A histidine on the face of a helix marks one edge of the binding site on this target, a fungal HPt domain-containing protein. Beside it lie small helical residues and a stretch of hydrophobic surface. The effects described here, structures and outcomes alike, come from a predictive model rather than measurement, and real binding may differ.

Target sequence: MTTFDQLLDMDDEDDHGFSFSIVSNYFEQAEATFKEMDTALNKGDLSELSRLGHFLKGSSAAIGLSKVKKTCERIQNIGNRQDGEERLTEAEALKRIESLLEQVKEEYAEAEAHLKSIYEEAR

Starting binder, a 91-residue minibinder: SPSPREEEKDDLLDALRFFPRVVDAIRKMTSEQLRRFIRIPVRVVFEDDDDLEDIVDALYAIFLDFIHNGDKSFEELFDDVTDVIDEALDQ

A model of the two together, with the target as the first chain:
């Protein structure tokens, strides 16, 4: 049973308001965070990108979006100029985060569509 | 690289960092709904542990206090949460 399935199972039989409120809050936070990441990337602010990656990693873990979580973790680590065992220059880190930000936005869009379809179907 | 148990702990702590961010939703929950919400990530690490419900109860008290009093920062809240999980893992 996935993390998201367990979230849905906490709702009463005919009332998904509880889990929907949690998931809707996540969507708002994620979209705001992507805008903040765009701003931080334009400023070259690696420390802020790391903080934002860590923030969204935790939120994504809580609702079971493992792809988004893993990409956010990479952003967090690369914002600290680390990619696995590789130490990065500031320029290398910013270039990789630019690509990862595009990737995570695509992963998020797919997940958002999927989760919204679940709630529409459960009506 | 971290062991599977250490990775499960890290995932648990990351998931619990989300809870204070959905305070408005949590305020609408019954006591039992909040316990169920907490139990989801906790049982991944402590599924067959005799102390599972004690861990859930301790976390419940911490989150309930955070919701109603509002005096703690997220960092202070998370320090308390981490202490509960670390103590549970030492047992």
């Amino acid at each position: 049973m996935t993390t998201f399935d367990q979230l849905l199972d906490m709702d009463d039989e005919d009332d998904h308001g509880f889990s929907f409120s949690i998931v809707s809050n996540y969507f708002e936070q994620a979209e705001a965070t992507f805008k903040e990441m765009d701003t931080a990337l334009n400023k070259g602010d690696l420390s802020e990108l790391s903080r934002l990656g860590h923030f969204l990693k935790g939120s994504s873990a809580a609702i079971g979006l493992s792809k988004v979580k893993k990409t956010c973790e990479r952003i967090q680590n690369i914002g600290n100029r680390q990619d696995g065992e590789e130490r990065l220059t500031e320029a290398e880190a910013l270039k990789r985060i630019e690509s990862l930000l595009e990737q995570v936005k695509e992963e998020y869009a797919e997940a958002e569509a999927h989760l919204k379809s679940i709630y529409e179907e459960a009506r | 690289s971290p062991s599977p148990r250490e990775e499960e702990k890290d995932d648990l702590l990351d998931a619990l960092r989300f809870f204070p961010r959905v305070v408005d939703a949590i305020r609408k929950m019954t006591s039992e709904q909040l316990r169920r919400f907490i139990r989801i990530p906790v049982r991944v690490v402590f599924e067959d542990d005799d102390d599972l419900e004690d861990i859930v109860d301790a976390l419940y008290a911490i989150f309930l206090d955070f919701i109603h009093n509002g005096d703690k920062s997220f960092e202070e809240l998370f320090d308390d949460v981490t202490d509960v999980i670390d103590e549970a893992l030492d047992q």

The binder meets the target through its first two helices and the loop between them. Each design changes the parent, meaning the best binder so far, and is compared with it. Both chains have a Phe18, so the two need to be kept distinct.

## Design 1: Phe18Arg

The Phe18Arg variant's predicted binding falls far below the parent's. The binder's Phe18, on the first helix, rests against target Ile22, Tyr26, Ser59 and Ala62. With arginine, the complex cannot be modelled reliably, probably because a charged group is poorly accommodated on this largely nonpolar surface.

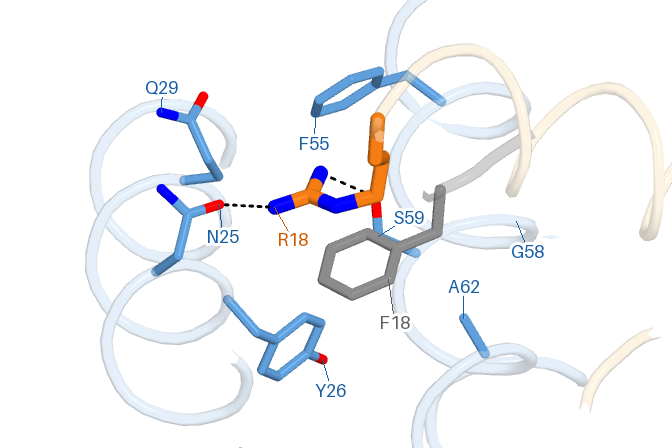
Phe18Arg near target Tyr26, Ser59 and Ala62, with the old side chain gray, the new one orange and target residues blue. Dashes in these pictures mark polar contacts in a single prediction; the text goes by what most predictions agree on, which may be fewer bonds.

## Design 2: Ala15Gly

With Ala15Gly, predicted binding worsens. Ala15, a turn earlier on the same helix, touches target Ala62, whereas the glycine variant has no dependable placement. Glycine removes the contacting methyl group and tends to loosen helices, and either effect could contribute.

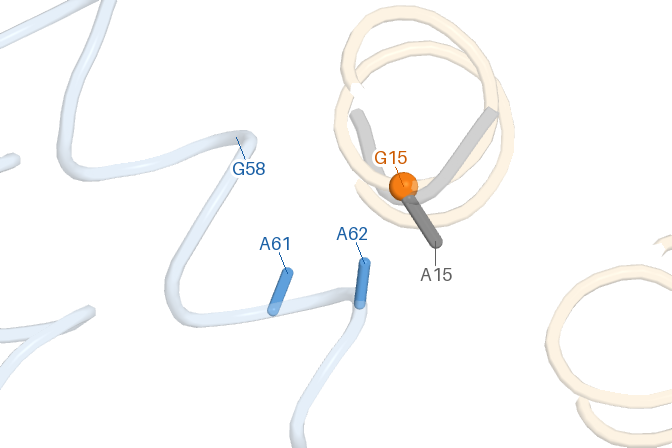
Ala15Gly beside target Gly58, Ala61 and Ala62.

## Design 3: Ala15Pro/Arg17Ile/Arg43Phe

The net result of Ala15Pro/Arg17Ile/Arg43Phe is poorer predicted binding. In the parent, Ala15 meets target Ala62, Arg17 grazes His54, and Arg43, on the second helix, hydrogen-bonds to Gln6. The variant's position is uncertain. Proline may distort the helix and phenylalanine cannot keep arginine's hydrogen bond, but the effects are inseparable here.

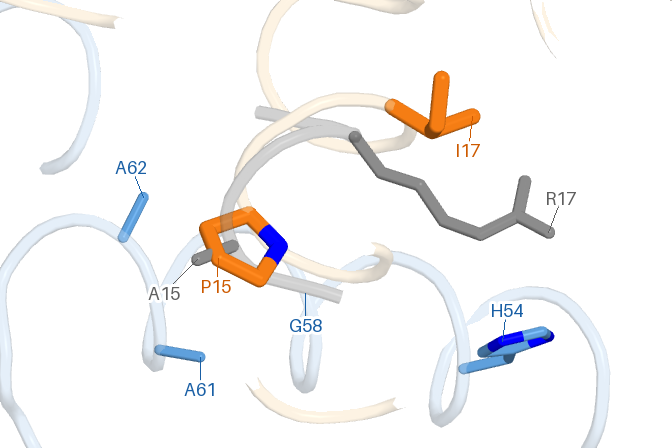
Ala15Pro and Arg17Ile near target His54, Gly58, Ala61 and Ala62.

## Design 4: Phe37His

The Phe37His variant is predicted to bind much less well than the parent. Phe37, on the second helix, covers target Leu7, Met10 and Ile22, and histidine leaves no convincing model of the complex. Its smaller, more polar ring is presumably a poor partner for these hydrophobic side chains.

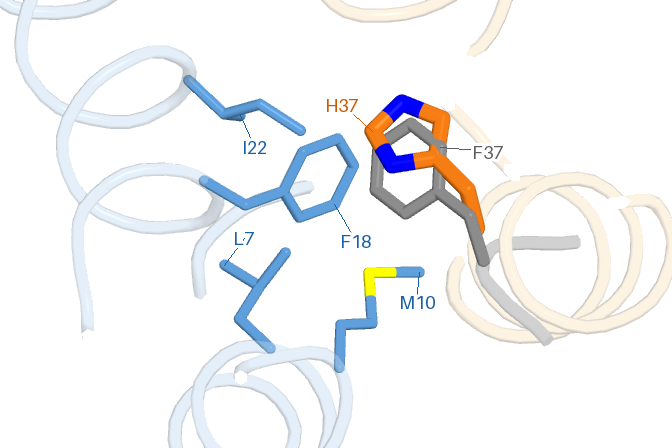
Phe37His among target Leu7, Met10, Phe18 and Ile22.

## Design 5: Phe18Met/Gln33Leu/Ile40Leu

With Phe18Met/Gln33Leu/Ile40Leu, predicted binding worsens sharply, and the binder cannot be placed with confidence. Besides the ring at 18, the parent loses Gln33, which brushes target Met10, Asp12 and Phe18, and Ile40, which lies against Gln6, Leu7 and Met10. All the replacements are hydrophobic, so hydrophobicity alone appears insufficient.

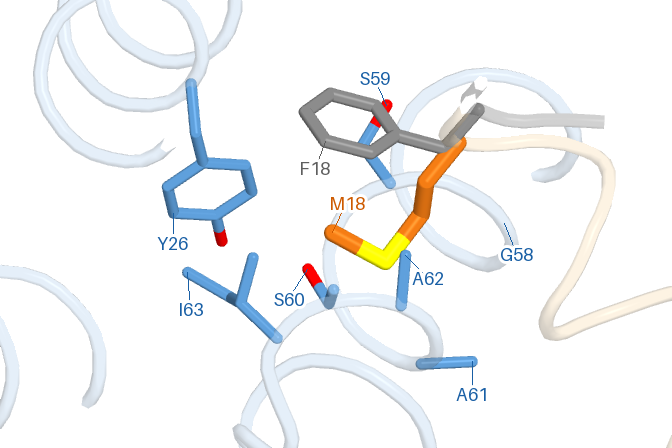
Phe18Met, with the variant overlaid on the parent's pose, near target Tyr26, Ser59, Ala62 and Ile63.

## Design 6: Arg21Met/Val22Ile/Ala25Asp

On balance, Arg21Met/Val22Ile/Ala25Asp leaves predicted binding about the same. On the first helix, Met21 loses arginine's hydrogen bond to the backbone of target Phe55 but still touches that residue and Gln29. The binder's Ile22 reaches target Ile22 as well as Asn25, while Asp25 hydrogen-bonds to Ser21 and Asn25 where alanine made little contact. Gains and losses may cancel, and the parent stays.

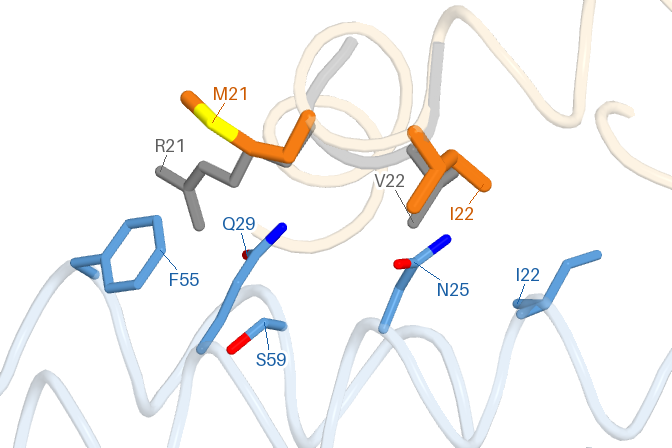
Arg21Met and Val22Ile facing target Ile22, Asn25, Gln29 and Phe55.

## Design 7: Ala15Val

The Ala15Val variant's predicted binding roughly matches the parent's. Valine extends the contact from target Ala62 to Ala61, but binder Arg21 loses its hydrogen bond to the Phe55 backbone. The extra bulk seems tolerated without benefit and is not kept.

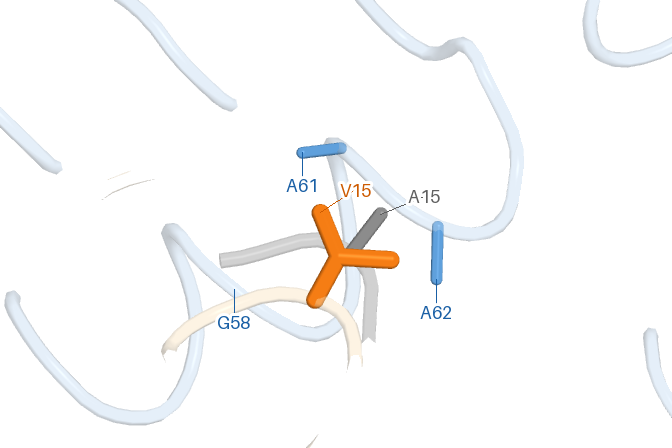
Ala15Val against target Gly58, Ala61 and Ala62.

## Design 8: Ala15Gln/Arg21Thr/Gln33Lys

With Ala15Gln/Arg21Thr/Gln33Lys, predicted binding improves. Gln15 spans target Ala61 and Ala62. Thr21 gives up the hydrogen bond to the Phe55 backbone but stays against that residue and adds a side-chain hydrogen bond to Gln29. Lys33, on the second helix, turns a glancing contact into a salt bridge with Asp12 in a target loop. Any of these could contribute, and all three changes pass into the new parent.

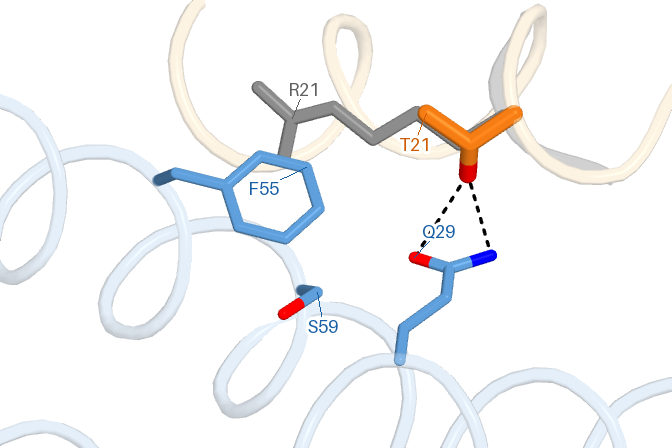
Arg21Thr beside target Gln29, Phe55 and Ser59.

## Design 9: Gln15Ile

The result of Gln15Ile is poorer predicted binding. Isoleucine touches target Ala61 and Ala62 just as glutamine does, so local contacts do not explain the decline. Elsewhere, binder Phe18 loses target Ile63 and binder Phe37 gains target Phe18, suggesting a small shift in seating.

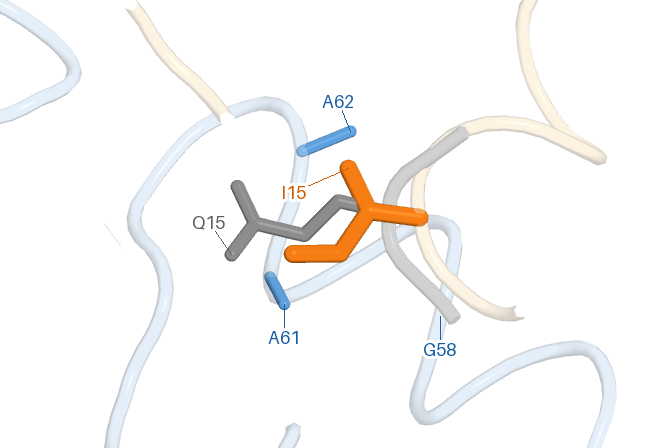
Gln15Ile against target Gly58, Ala61 and Ala62.

## Design 10: Asp14Glu

The Asp14Glu variant is predicted to underperform the parent. Asp14, on the first helix, hydrogen-bonds to target His54 and forms a salt bridge with Lys57. Glutamate keeps the bridge and leans against both residues but loses the hydrogen bond. The charge is unchanged, so the longer, more flexible side chain may simply fit less well.

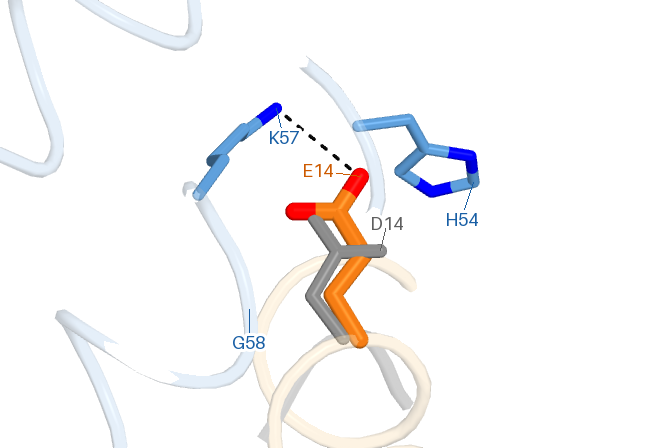
Asp14Glu near target His54, Lys57 and Gly58.

## Design 11: Lys33Phe

With Lys33Phe, predicted binding worsens. The salt bridge to target Asp12 gives way to contact with target Phe18. Aromatic packing apparently does not repay the lost charge pair, which suggests that Lys33 is useful in its own right.

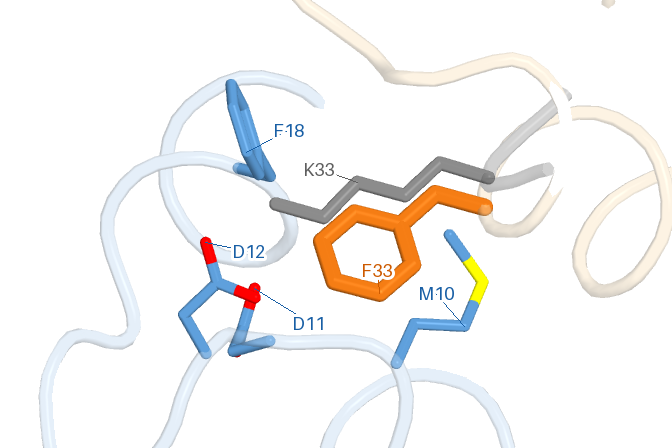
Lys33Phe near target Met10, Asp12 and Phe18.

## Design 12: Phe18Met/Val22Leu/Lys33Arg

The net effect of Phe18Met/Val22Leu/Lys33Arg is far poorer predicted binding, with no trustworthy arrangement of the chains. Leucine enlarges Val22, which sits against target Ile22 and Asn25, while arginine preserves the charge facing Asp12. Losing the binder's Phe18 ring is a plausible cause, as in design 5, though it is not isolated.

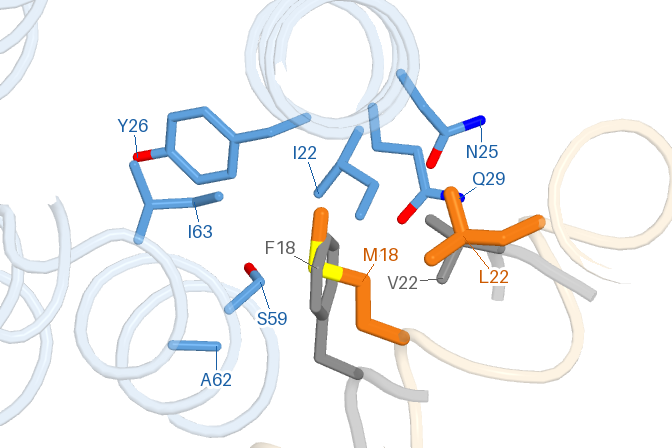
Phe18Met and Val22Leu near target Ile22, Asn25, Tyr26 and Ala62.

## Design 13: Phe18Tyr

The Phe18Tyr variant's predicted binding is weaker than the parent's. Tyrosine keeps most of the ring's contacts and hydrogen-bonds to target Asn25 and the backbone of Ile22 and Tyr26, but it loses Ile63. The new bonds may not cover the cost of burying a hydroxyl and reseating the ring.

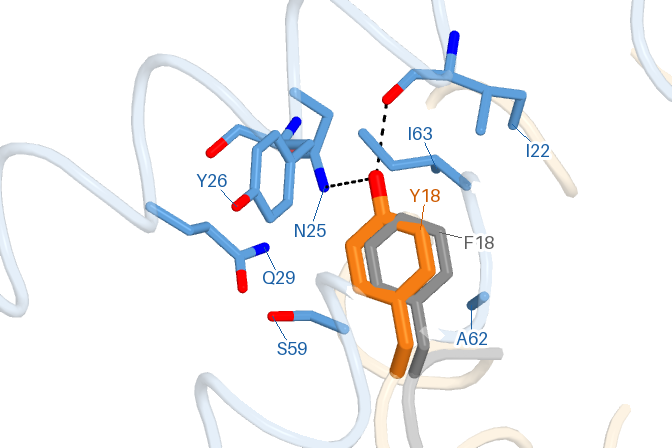
Phe18Tyr among target Ile22, Asn25, Tyr26 and Ile63.

## Design 14: Arg43Tyr

With Arg43Tyr, predicted binding declines. Arginine hydrogen-bonds to target Gln6, whereas tyrosine makes no lasting contact. A flexible polar side chain probably reaches this edge of the site more readily than a rigid ring.

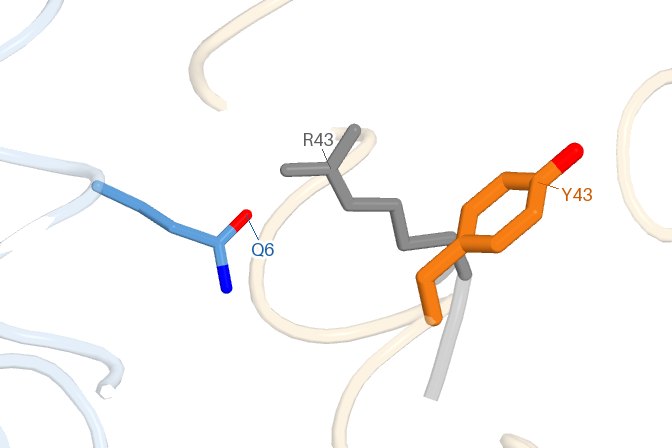
Arg43Tyr near target Gln6.

## Design 15: Met29Leu

The result of Met29Leu is greatly improved predicted binding. In the parent, this loop residue touches only target Phe18, but leucine also reaches Met10. Binder Ile26 and Phe37 now close onto target Phe18 too. The branched, less flexible side chain seems to organize a hydrophobic cluster around that ring, and this design becomes the parent.

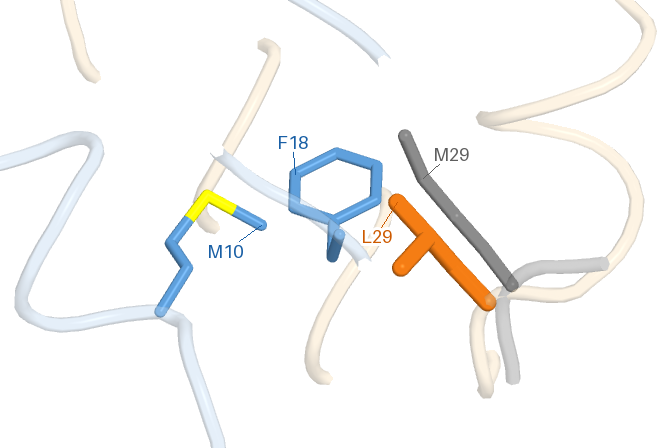
Met29Leu against target Met10 and Phe18.

## Design 16: Phe18Leu/Ala25Glu/Lys33Phe

The Phe18Leu/Ala25Glu/Lys33Phe variant is predicted to fall far short of the parent, and its placement is unresolved. It removes the binder's ring at 18 and the charge facing target Asp12, and puts an acid where Ala25 skims target Phe18, Ser21 and Ile22. Lys33Phe is unfavorable alone, but the other changes may add to the loss.

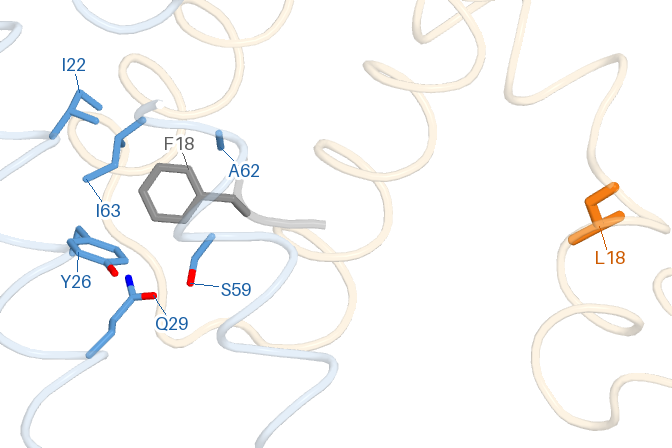
Phe18Leu, with the variant overlaid on the parent's pose, near target Ile22, Tyr26, Ala62 and Ile63.

## Design 17: Asp14Glu/Val22Leu/Asp54Ala

With Asp14Glu/Val22Leu/Asp54Ala, predicted binding worsens greatly. Glu14 retains the bonds to target His54 and Lys57, Leu22 keeps valine's partners, and binder position 54, on the third helix, has no persistent target contact before or after. However, binder Phe18 loses target Ile63, and Ile26 loses target Phe18. The longer side chains may unsettle this packing, though the contacts do not explain so large a drop.

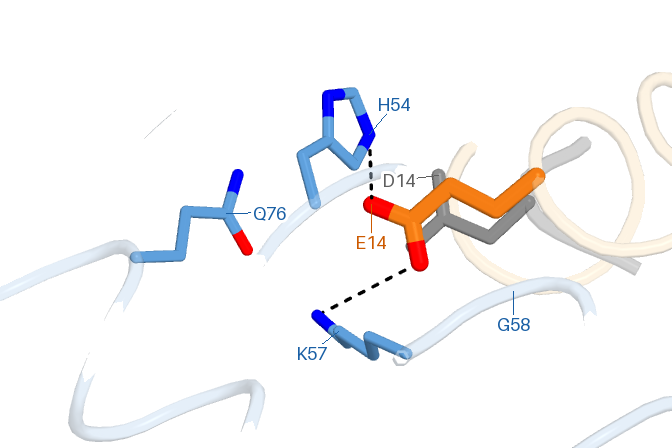
Asp14Glu near target His54, Lys57 and Gln76.

## Design 18: Asp14Glu/Val22Leu/Ala25Ile

Taken together, Asp14Glu/Val22Leu/Ala25Ile gives poorer predicted binding. Glu14 and Leu22 again keep their partners, and Ile25 presses on target Phe18, Ser21 and Ile22, which alanine only skims. Yet binder Phe18 loses target Ile22 and Ile63, and Ile26 again leaves target Phe18. Added bulk along the first helix may prop it away from the target.

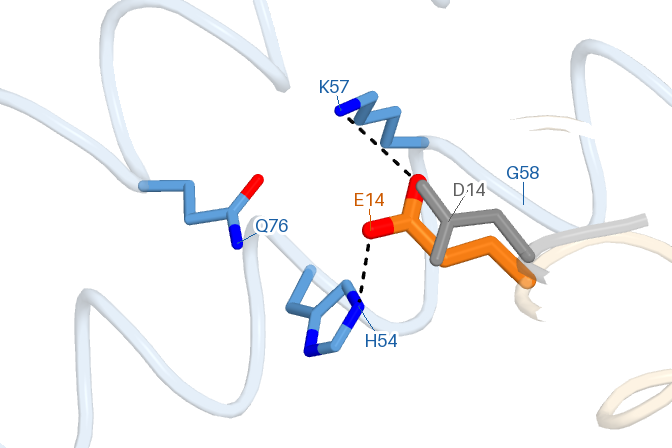
Asp14Glu beside target His54, Lys57 and Gly58.

## What the target wants from a binder

The best is design 15, which carries Ala15Gln/Arg21Thr/Met29Leu/Gln33Lys. It has a confidently modelled interface and is predicted to bind far better than the starting binder.

Final sequence: SPSPREEEKDDLLDQLRFFPTVVDAIRKLTSEKLRRFIRIPVRVVFEDDDDLEDIVDALYAIFLDFIHNGDKSFEELFDDVTDVIDEALDQ

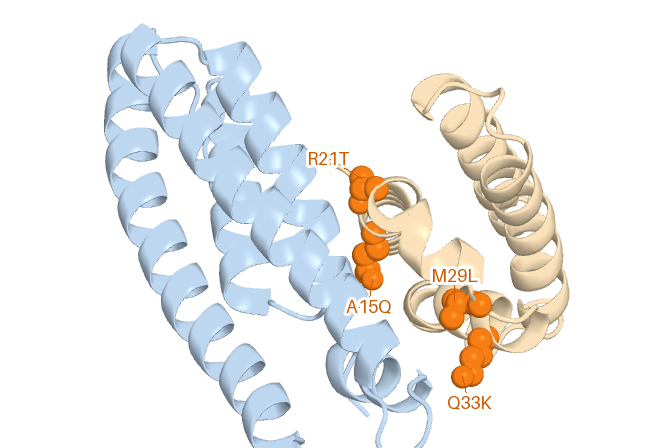
The final complex, with the target pale blue, the binder pale orange and side chains that differ from the start as orange spheres.

The predictions favor two hydrophobic anchors. Binder Phe18 fits among target Ile22, Tyr26, Ser59, Ala62 and Ile63, and every design replacing it fares worse. Binder Phe37 and Leu29, supported by Ile26, gather around target Phe18 and Met10, with branched leucine preferred to methionine in the loop.

Around these anchors, the predictions favor matched polar groups: a short acid at binder position 14 for target His54 and Lys57, and lysine at 33 for Asp12. Gln15 and Thr21 belong to the favored combination, though neither is tested alone against the original residue. Binder Asp11 pairs with target Lys69 but is never varied.

The models argue against added polarity at 18 or 37, glycine or isoleucine at 15, and aromatic rings at 33 or 43. Proline at 15 and leucine at 22 are also suspect, though seen only in combinations. Extra contacts appear to help little when they disturb the seating of the anchors.